The target is a bacterial PIN domain-containing protein.

Target sequence: MAASLLLDAHALLWWLVEPEKLSGIAQKAIGDPAAAIFVSAASGWEIATKARLGQLPGAEGLLLNLPSLLQQQGFQPLAVQLHHGVRAGAYPQAHRDPFDRLLAAQAELEGLQLVSIDPALATFPCRLLW

Starting minibinder sequence: SQEERDRALYDRYSREIDITRQALWNSKQAGDDEGIEKYRAIHRELLVLNAQVWKRMQEAAAAQ

The two are predicted to dock like this:
């Protein structure tokens, strides 16, 4: 079966700007033409926020066209639905980052493998790839 | 036609992007900081060029 992957914000940004920072496993998985690659609307908010705060120097032009760039890469946008938010809020883990909790919930509920370097996400009931 | 040329450019740039990503990975594994800097710049430029071609292709499809 072809992989269905959900990228966290760092994995997406590295793929676009600094792909050498991805693990070899992540690079192969994202670059596999058979893979279905998803990007959450939550990651769009996270990335746009970092850009507005000056935390992504040199990437501002890419963000102006992020939806078009995702289409060009063949990546699918993933909307955040109410049940994703409810699940993310309900996790008992102490992890407080709302973007991470939403991504874990979307990965769990949509049956996607979450691409992330952060080992703390392994405590959530989602499959992690790195 | 222009549409055929743009499709060929898109495919070529996509292949060059893949090759550049591999060169970046190899440079990182070798500790080659100059190679990393060089191939990051090439990768970014290819992404911009390919996005421009892709945008033309979408505009042409919408005009038909």

All structures and outcomes here are a model's predictions, plausible but unverified by experiment.

## Positions 21 and 54

Does putting phenylalanine in place of the binder's Arg21 and threonine in place of its Trp54 loosen its hold? Yes, the predicted hold weakens. Neither this candidate nor its parent, the best design so far, can be placed reliably on the target, so contacts cannot say why.

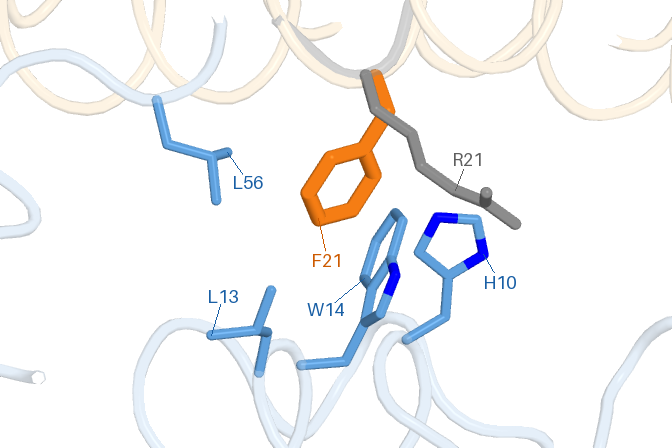
Phenylalanine in place of Arg21 near target His10, Leu13, Trp14 and Leu56, with the overlaid old side chain gray, the new one orange and target residues blue. The close-ups each come from a single predicted structure, whose polar contacts are dashed; the discussion ignores those that don't recur across predictions.

## Positions 21 and 24

What's the verdict on lysine in place of Arg21 and valine in place of Leu24? Unfavorable: weaker predicted binding. These first-helix changes preserve charge and hydrophobic character, and the binder's placement stays uncertain.

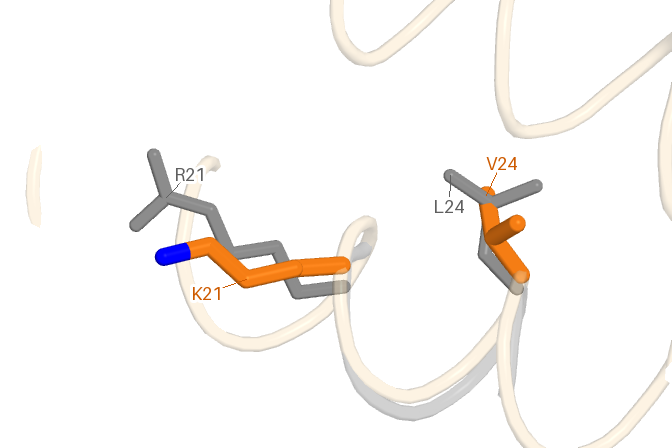
Lysine in place of Arg21 and valine in place of Leu24, with no target residue near enough to draw.

## Positions 43 and 54

Which way does affinity move with glutamate in place of His43 and asparagine in place of Trp54? Downward, the model predicts. The second helix trades two rings for polar groups, without settling on a binding site.

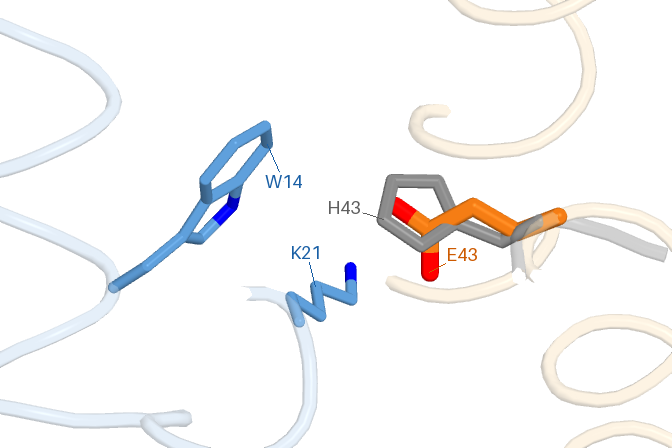
Glutamate in place of His43, near target Trp14 and Lys21.

## Positions 10, 21 and 40

Do serines in place of Tyr10 and Arg40, with leucine in place of Arg21, improve binding? No, predicted binding worsens. An aromatic ring and two positive charges go, but there are no dependable contacts to compare.

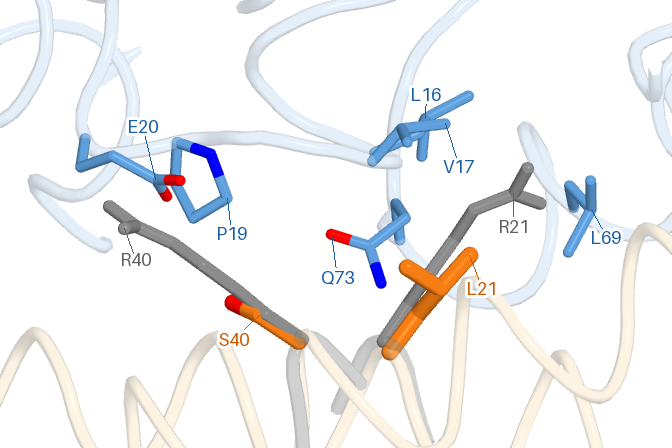
Leucine in place of Arg21 and serine in place of Arg40, with target residues including Leu16, Val17 and Glu20.

## Positions 24 and 50

Would arginine in place of Leu24 and aspartate in place of Asn50 make binding worse or better? Worse, as modelled. Each helix gains a charge, with no identifiable partner on the target.

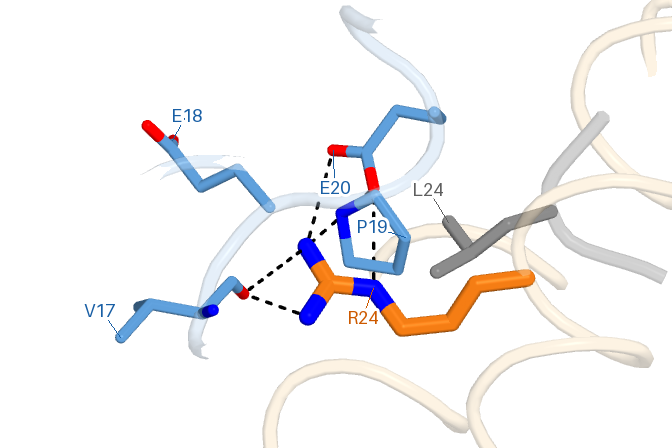
Arginine in place of Leu24, near target Val17, Glu18, Pro19 and Glu20.

## Positions 21 and 43

How would you describe the impact of tryptophan in place of Arg21 and methionine in place of His43? Negative for predicted binding. Both add hydrophobic surface, yet no clear binding arrangement emerges.

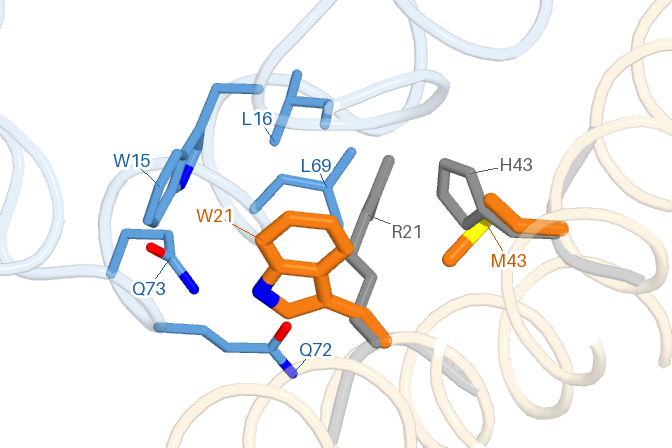
Tryptophan in place of Arg21 and methionine in place of His43, with target residues including Trp15, Leu16 and Leu69.

## Positions 24, 25 and 40

Is the hold reduced by methionine in place of Leu24, serine in place of Trp25 and tyrosine in place of Arg40? Yes, the computed hold slackens. With the interface still unresolved, the cause is unknown.

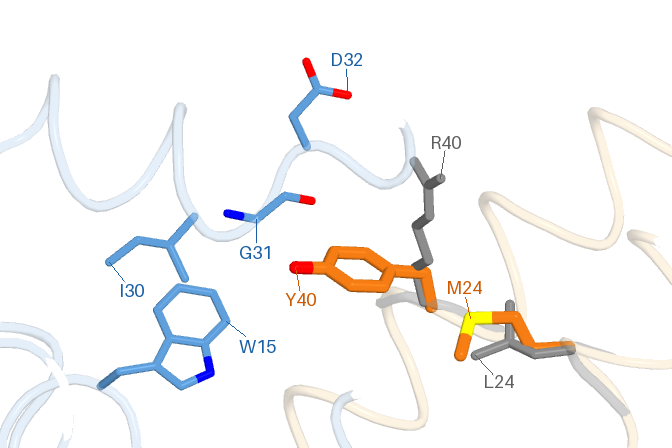
Tyrosine in place of Arg40 and methionine in place of Leu24, with target Trp15, Ile30, Gly31 and Asp32.

## Positions 36 and 47

What's your verdict on alanine in place of Ile36 and arginine in place of Leu47? Unfavorable: binding is expected to weaken. The second helix loses hydrophobic bulk, though no trustworthy contacts link that to the result. The starting design remains the parent.

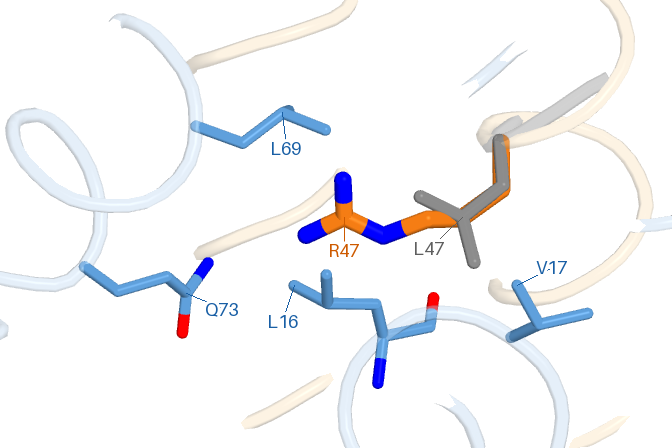
Arginine in place of Leu47, near target Leu16, Val17, Leu69 and Gln73.

## Positions 29 and 43

Can you predict how affinity shifts with lysine in place of Gln29 and isoleucine in place of His43? Upward: predicted affinity rises, and this candidate becomes the parent.

The binder now takes a definite position, with its Ile43 against target Val17, while its Lys29 makes no lasting contact. Pairing two hydrophobic side chains plausibly helps by shielding both from water, although neither change is tested alone.

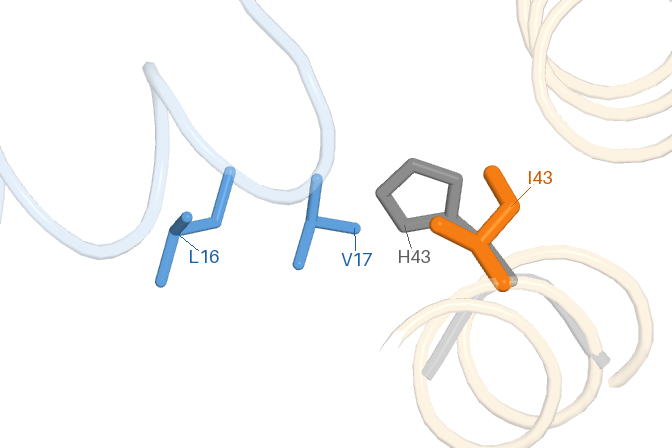
Isoleucine in place of His43, near target Leu16 and Val17.

## Positions 16, 43 and 44

Does binding improve with aspartate in place of Glu16, histidine in place of Ile43 and lysine in place of Arg44? No, it is predicted to be far worse, and the parent stays.

In the parent, Glu16 has no steady partner, Ile43 meets target Val17, and Arg44 hydrogen-bonds to the backbone of target Pro57 while resting on target Ala59 and Leu62. The candidate loses its defined placement altogether. Restoring the more polar histidine may be responsible, but the shorter lysine could contribute.

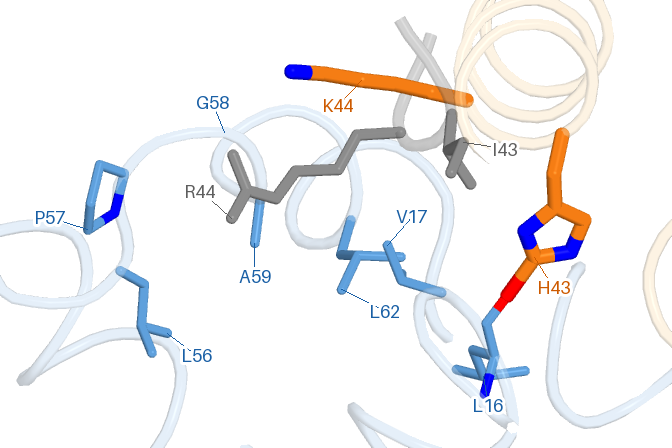
Lysine in place of Arg44 and histidine in place of Ile43, with target residues including Val17, Pro57, Ala59 and Leu62.

## Positions 44 and 48

Would isoleucine in place of Arg44 and glycine in place of Val48 make a worse binder or a better one? Far better, by prediction, and both changes carry forward.

Binder Ile44 gives up arginine's hydrogen bond but keeps its contacts with target Ala59 and Leu62. Where Val48 leaned on target Gly61, Gly48 only grazes target Gly61, Leu62 and Asn65. Elsewhere, binder Tyr10 gains a hydrogen bond to target Gln72, and binder Ala41 and Leu47 settle against target Pro57 and Leu62, respectively. Binder Arg21 and Arg40 lose their packing against target Pro19 and Glu18.

An uncharged side chain probably suits this hydrophobic patch, and glycine may let the helix approach more closely. The credit belongs to the pair.

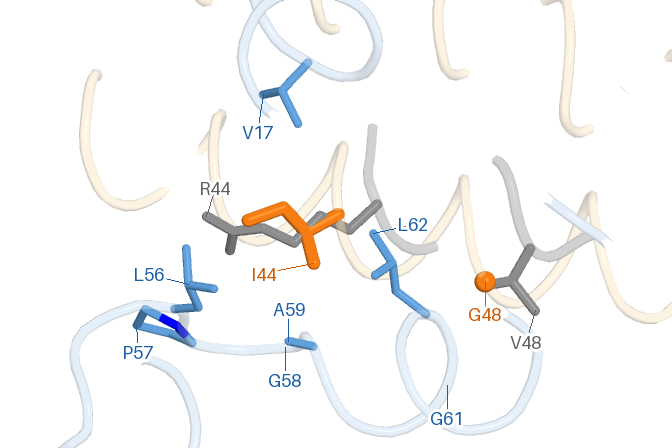
Isoleucine in place of Arg44 and glycine in place of Val48, with target residues including Ala59, Gly61 and Leu62.

## Positions 43 and 45

What impact would you expect from valine in place of Ile43 and aspartate in place of Glu45? A negative one on modelled binding, so neither is kept.

Each side chain loses a carbon. Val43 still reaches target Val17, but Asp45 loses glutamate's faint touch on target Gly58. Despite new packing elsewhere, binder Tyr10 and Leu47 lose their contacts with target Gln72 and Leu62, and binder Lys28 nears the like-charged target Lys21. Small trims seem able to shift the wider interface.

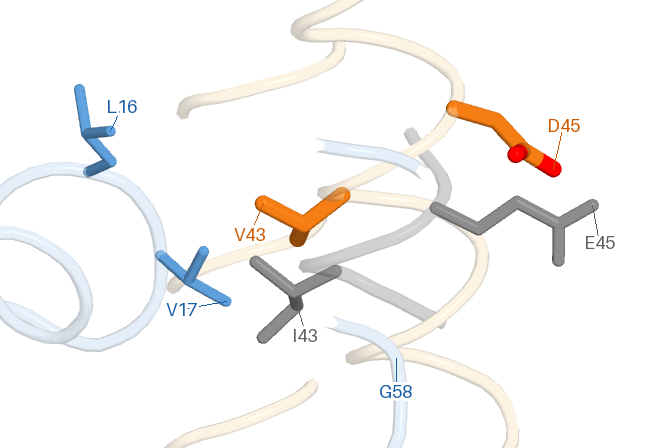
Valine in place of Ile43 and aspartate in place of Glu45, with target Leu16, Val17 and Gly58.

## Positions 40 and 54

May I ask whether tyrosine in place of Arg40 and leucine in place of Trp54 weaken the hold? Yes, the predicted hold is reduced, and the parent stands.

Tyr40 lies against target Val17, Glu18 and Leu56 but cannot form arginine's salt bridge to that glutamate. Leu54 touches target Leu69 and Gln72, where tryptophan covered Gln71 and Gln72. Binder Asn50 also loses its hydrogen bond to target Gln72. The new packing may not repay these polar losses.

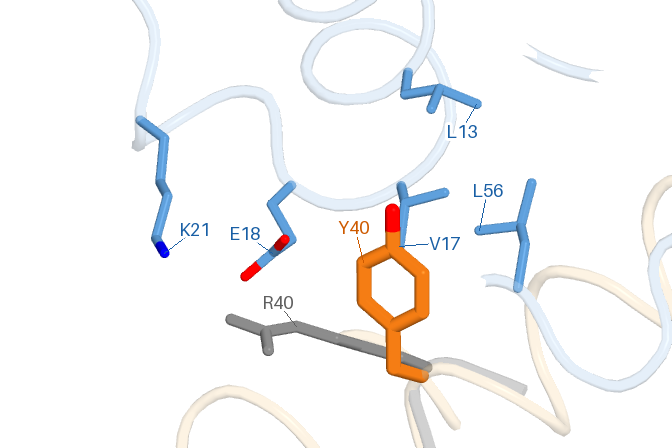
Tyrosine in place of Arg40, with target residues including Val17, Glu18 and Leu56.

## Positions 44 and 55

What's the binding verdict on tryptophan in place of Ile44 and histidine in place of Lys55? Unfavorable: computed binding weakens, and both are dropped.

Trp44 keeps target Ala59 and Leu62 and adds target Leu13, Val17, Leu56 and Gly58. His55 retains lysine's contact with target Ser68 and adds a hydrogen bond. These gains do not explain the result; perhaps the large, rigid tryptophan fits awkwardly.

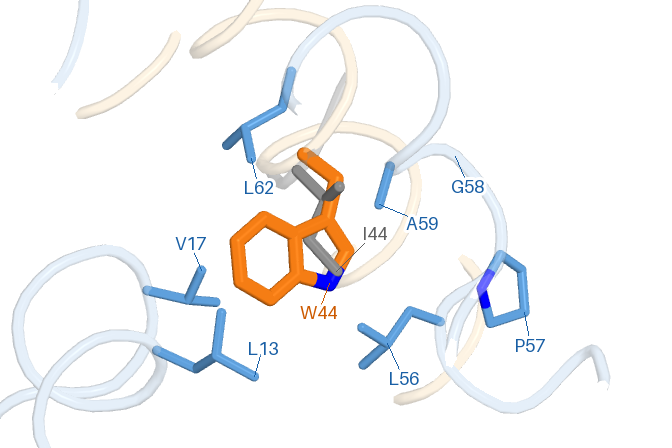
Tryptophan in place of Ile44, with target residues including Leu13, Val17, Leu56 and Leu62.

## Positions 25, 28 and 44

In which direction does affinity go with tyrosine in place of Trp25, arginine in place of Lys28 and leucine in place of Ile44? Upward, as predicted, making this the new parent.

Tyr25 rests on target Glu20, whereas tryptophan had no stable partner. Arg28 keeps lysine's salt bridge to target Glu18 and packs against it, though it loses the bridge to target Glu20 and sits near the positive target Lys21. Leu44 keeps target Ala59 and trades Leu62 for Val17, Leu56 and Gly58. Binder Glu45 gains a backbone hydrogen bond with target Gly58, while binder Arg40 loses its salt bridge.

Leucine branches farther from the backbone than isoleucine and may fit better, but its share cannot be separated from the others.

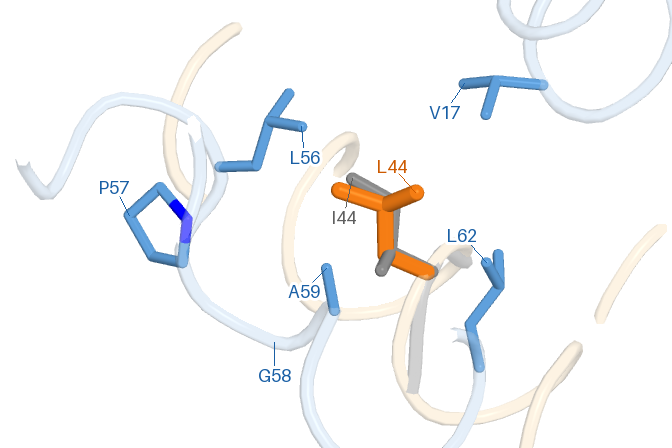
Leucine in place of Ile44, with target residues including Val17, Leu56, Gly58 and Ala59.

## Positions 26, 36 and 44

Do aspartate in place of Asn26, leucine in place of Ile36 and arginine in place of Leu44 improve binding? No, predicted binding becomes far worse, and the candidate is set aside.

It no longer has a reliable placement. Of the three replaced residues, only Leu44 steadily touched the target, so a charge in that hydrophobic patch is the likeliest cause. Still, an earlier parent held its position with Arg44, so the other changes may matter.

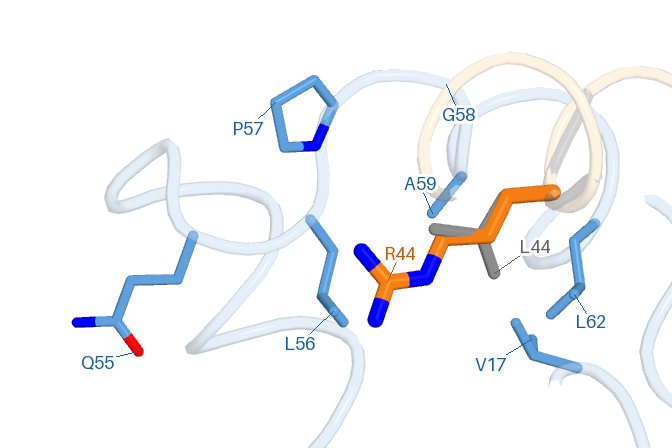
Arginine in place of Leu44, overlaid on the parent's placement near target Val17, Leu56, Gly58 and Ala59.

## What the target wants

The best design overall is the candidate that introduces Tyr25, Arg28 and Leu44 and inherits Lys29, Ile43 and Gly48. Its predicted binding is far better than the starting design's.

Final sequence: SQEERDRALYDRYSREIDITRQALYNSRKAGDDEGIEKYRAIILELLGLNAQVWKRMQEAAAAQ

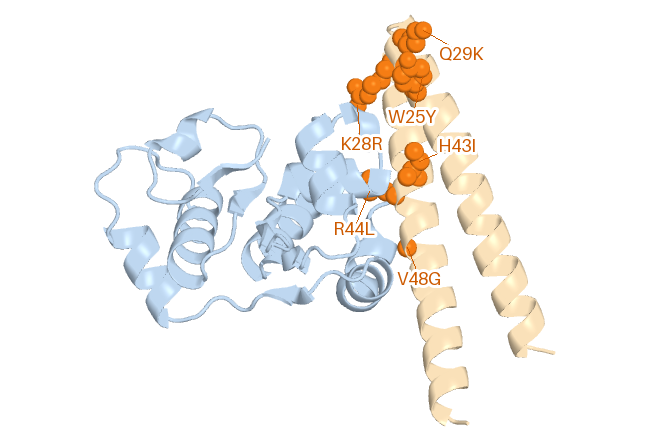
The final complex, with the target pale blue, the binder pale orange and side chains that differ from the start as orange spheres.

The predictions favor medium-sized hydrophobic side chains on the binder's second helix: Ile43 against target Val17, Leu44 between that valine and the target's Leu56 to Ala59 stretch, and Leu47 on target Leu16 and Leu62. Small residues accompany them at binder positions 41, 48 and 51.

At one edge, the favored design meets the target's acidic Glu18 and Glu20 with Leu24, aromatic Tyr25 and positive Arg28, while its Arg21 hydrogen-bonds to the nearby target backbone. At the other, its Tyr10 hydrogen-bonds to target Gln72, and its Trp54 and Lys55 lie along the same target helix.

The predictions discourage charge or great bulk at binder position 44, histidine or a shorter side chain at 43, and replacing Trp54, although each warning comes from combined changes. They appear to reward a well-fitted hydrophobic center over simply touching more of the target.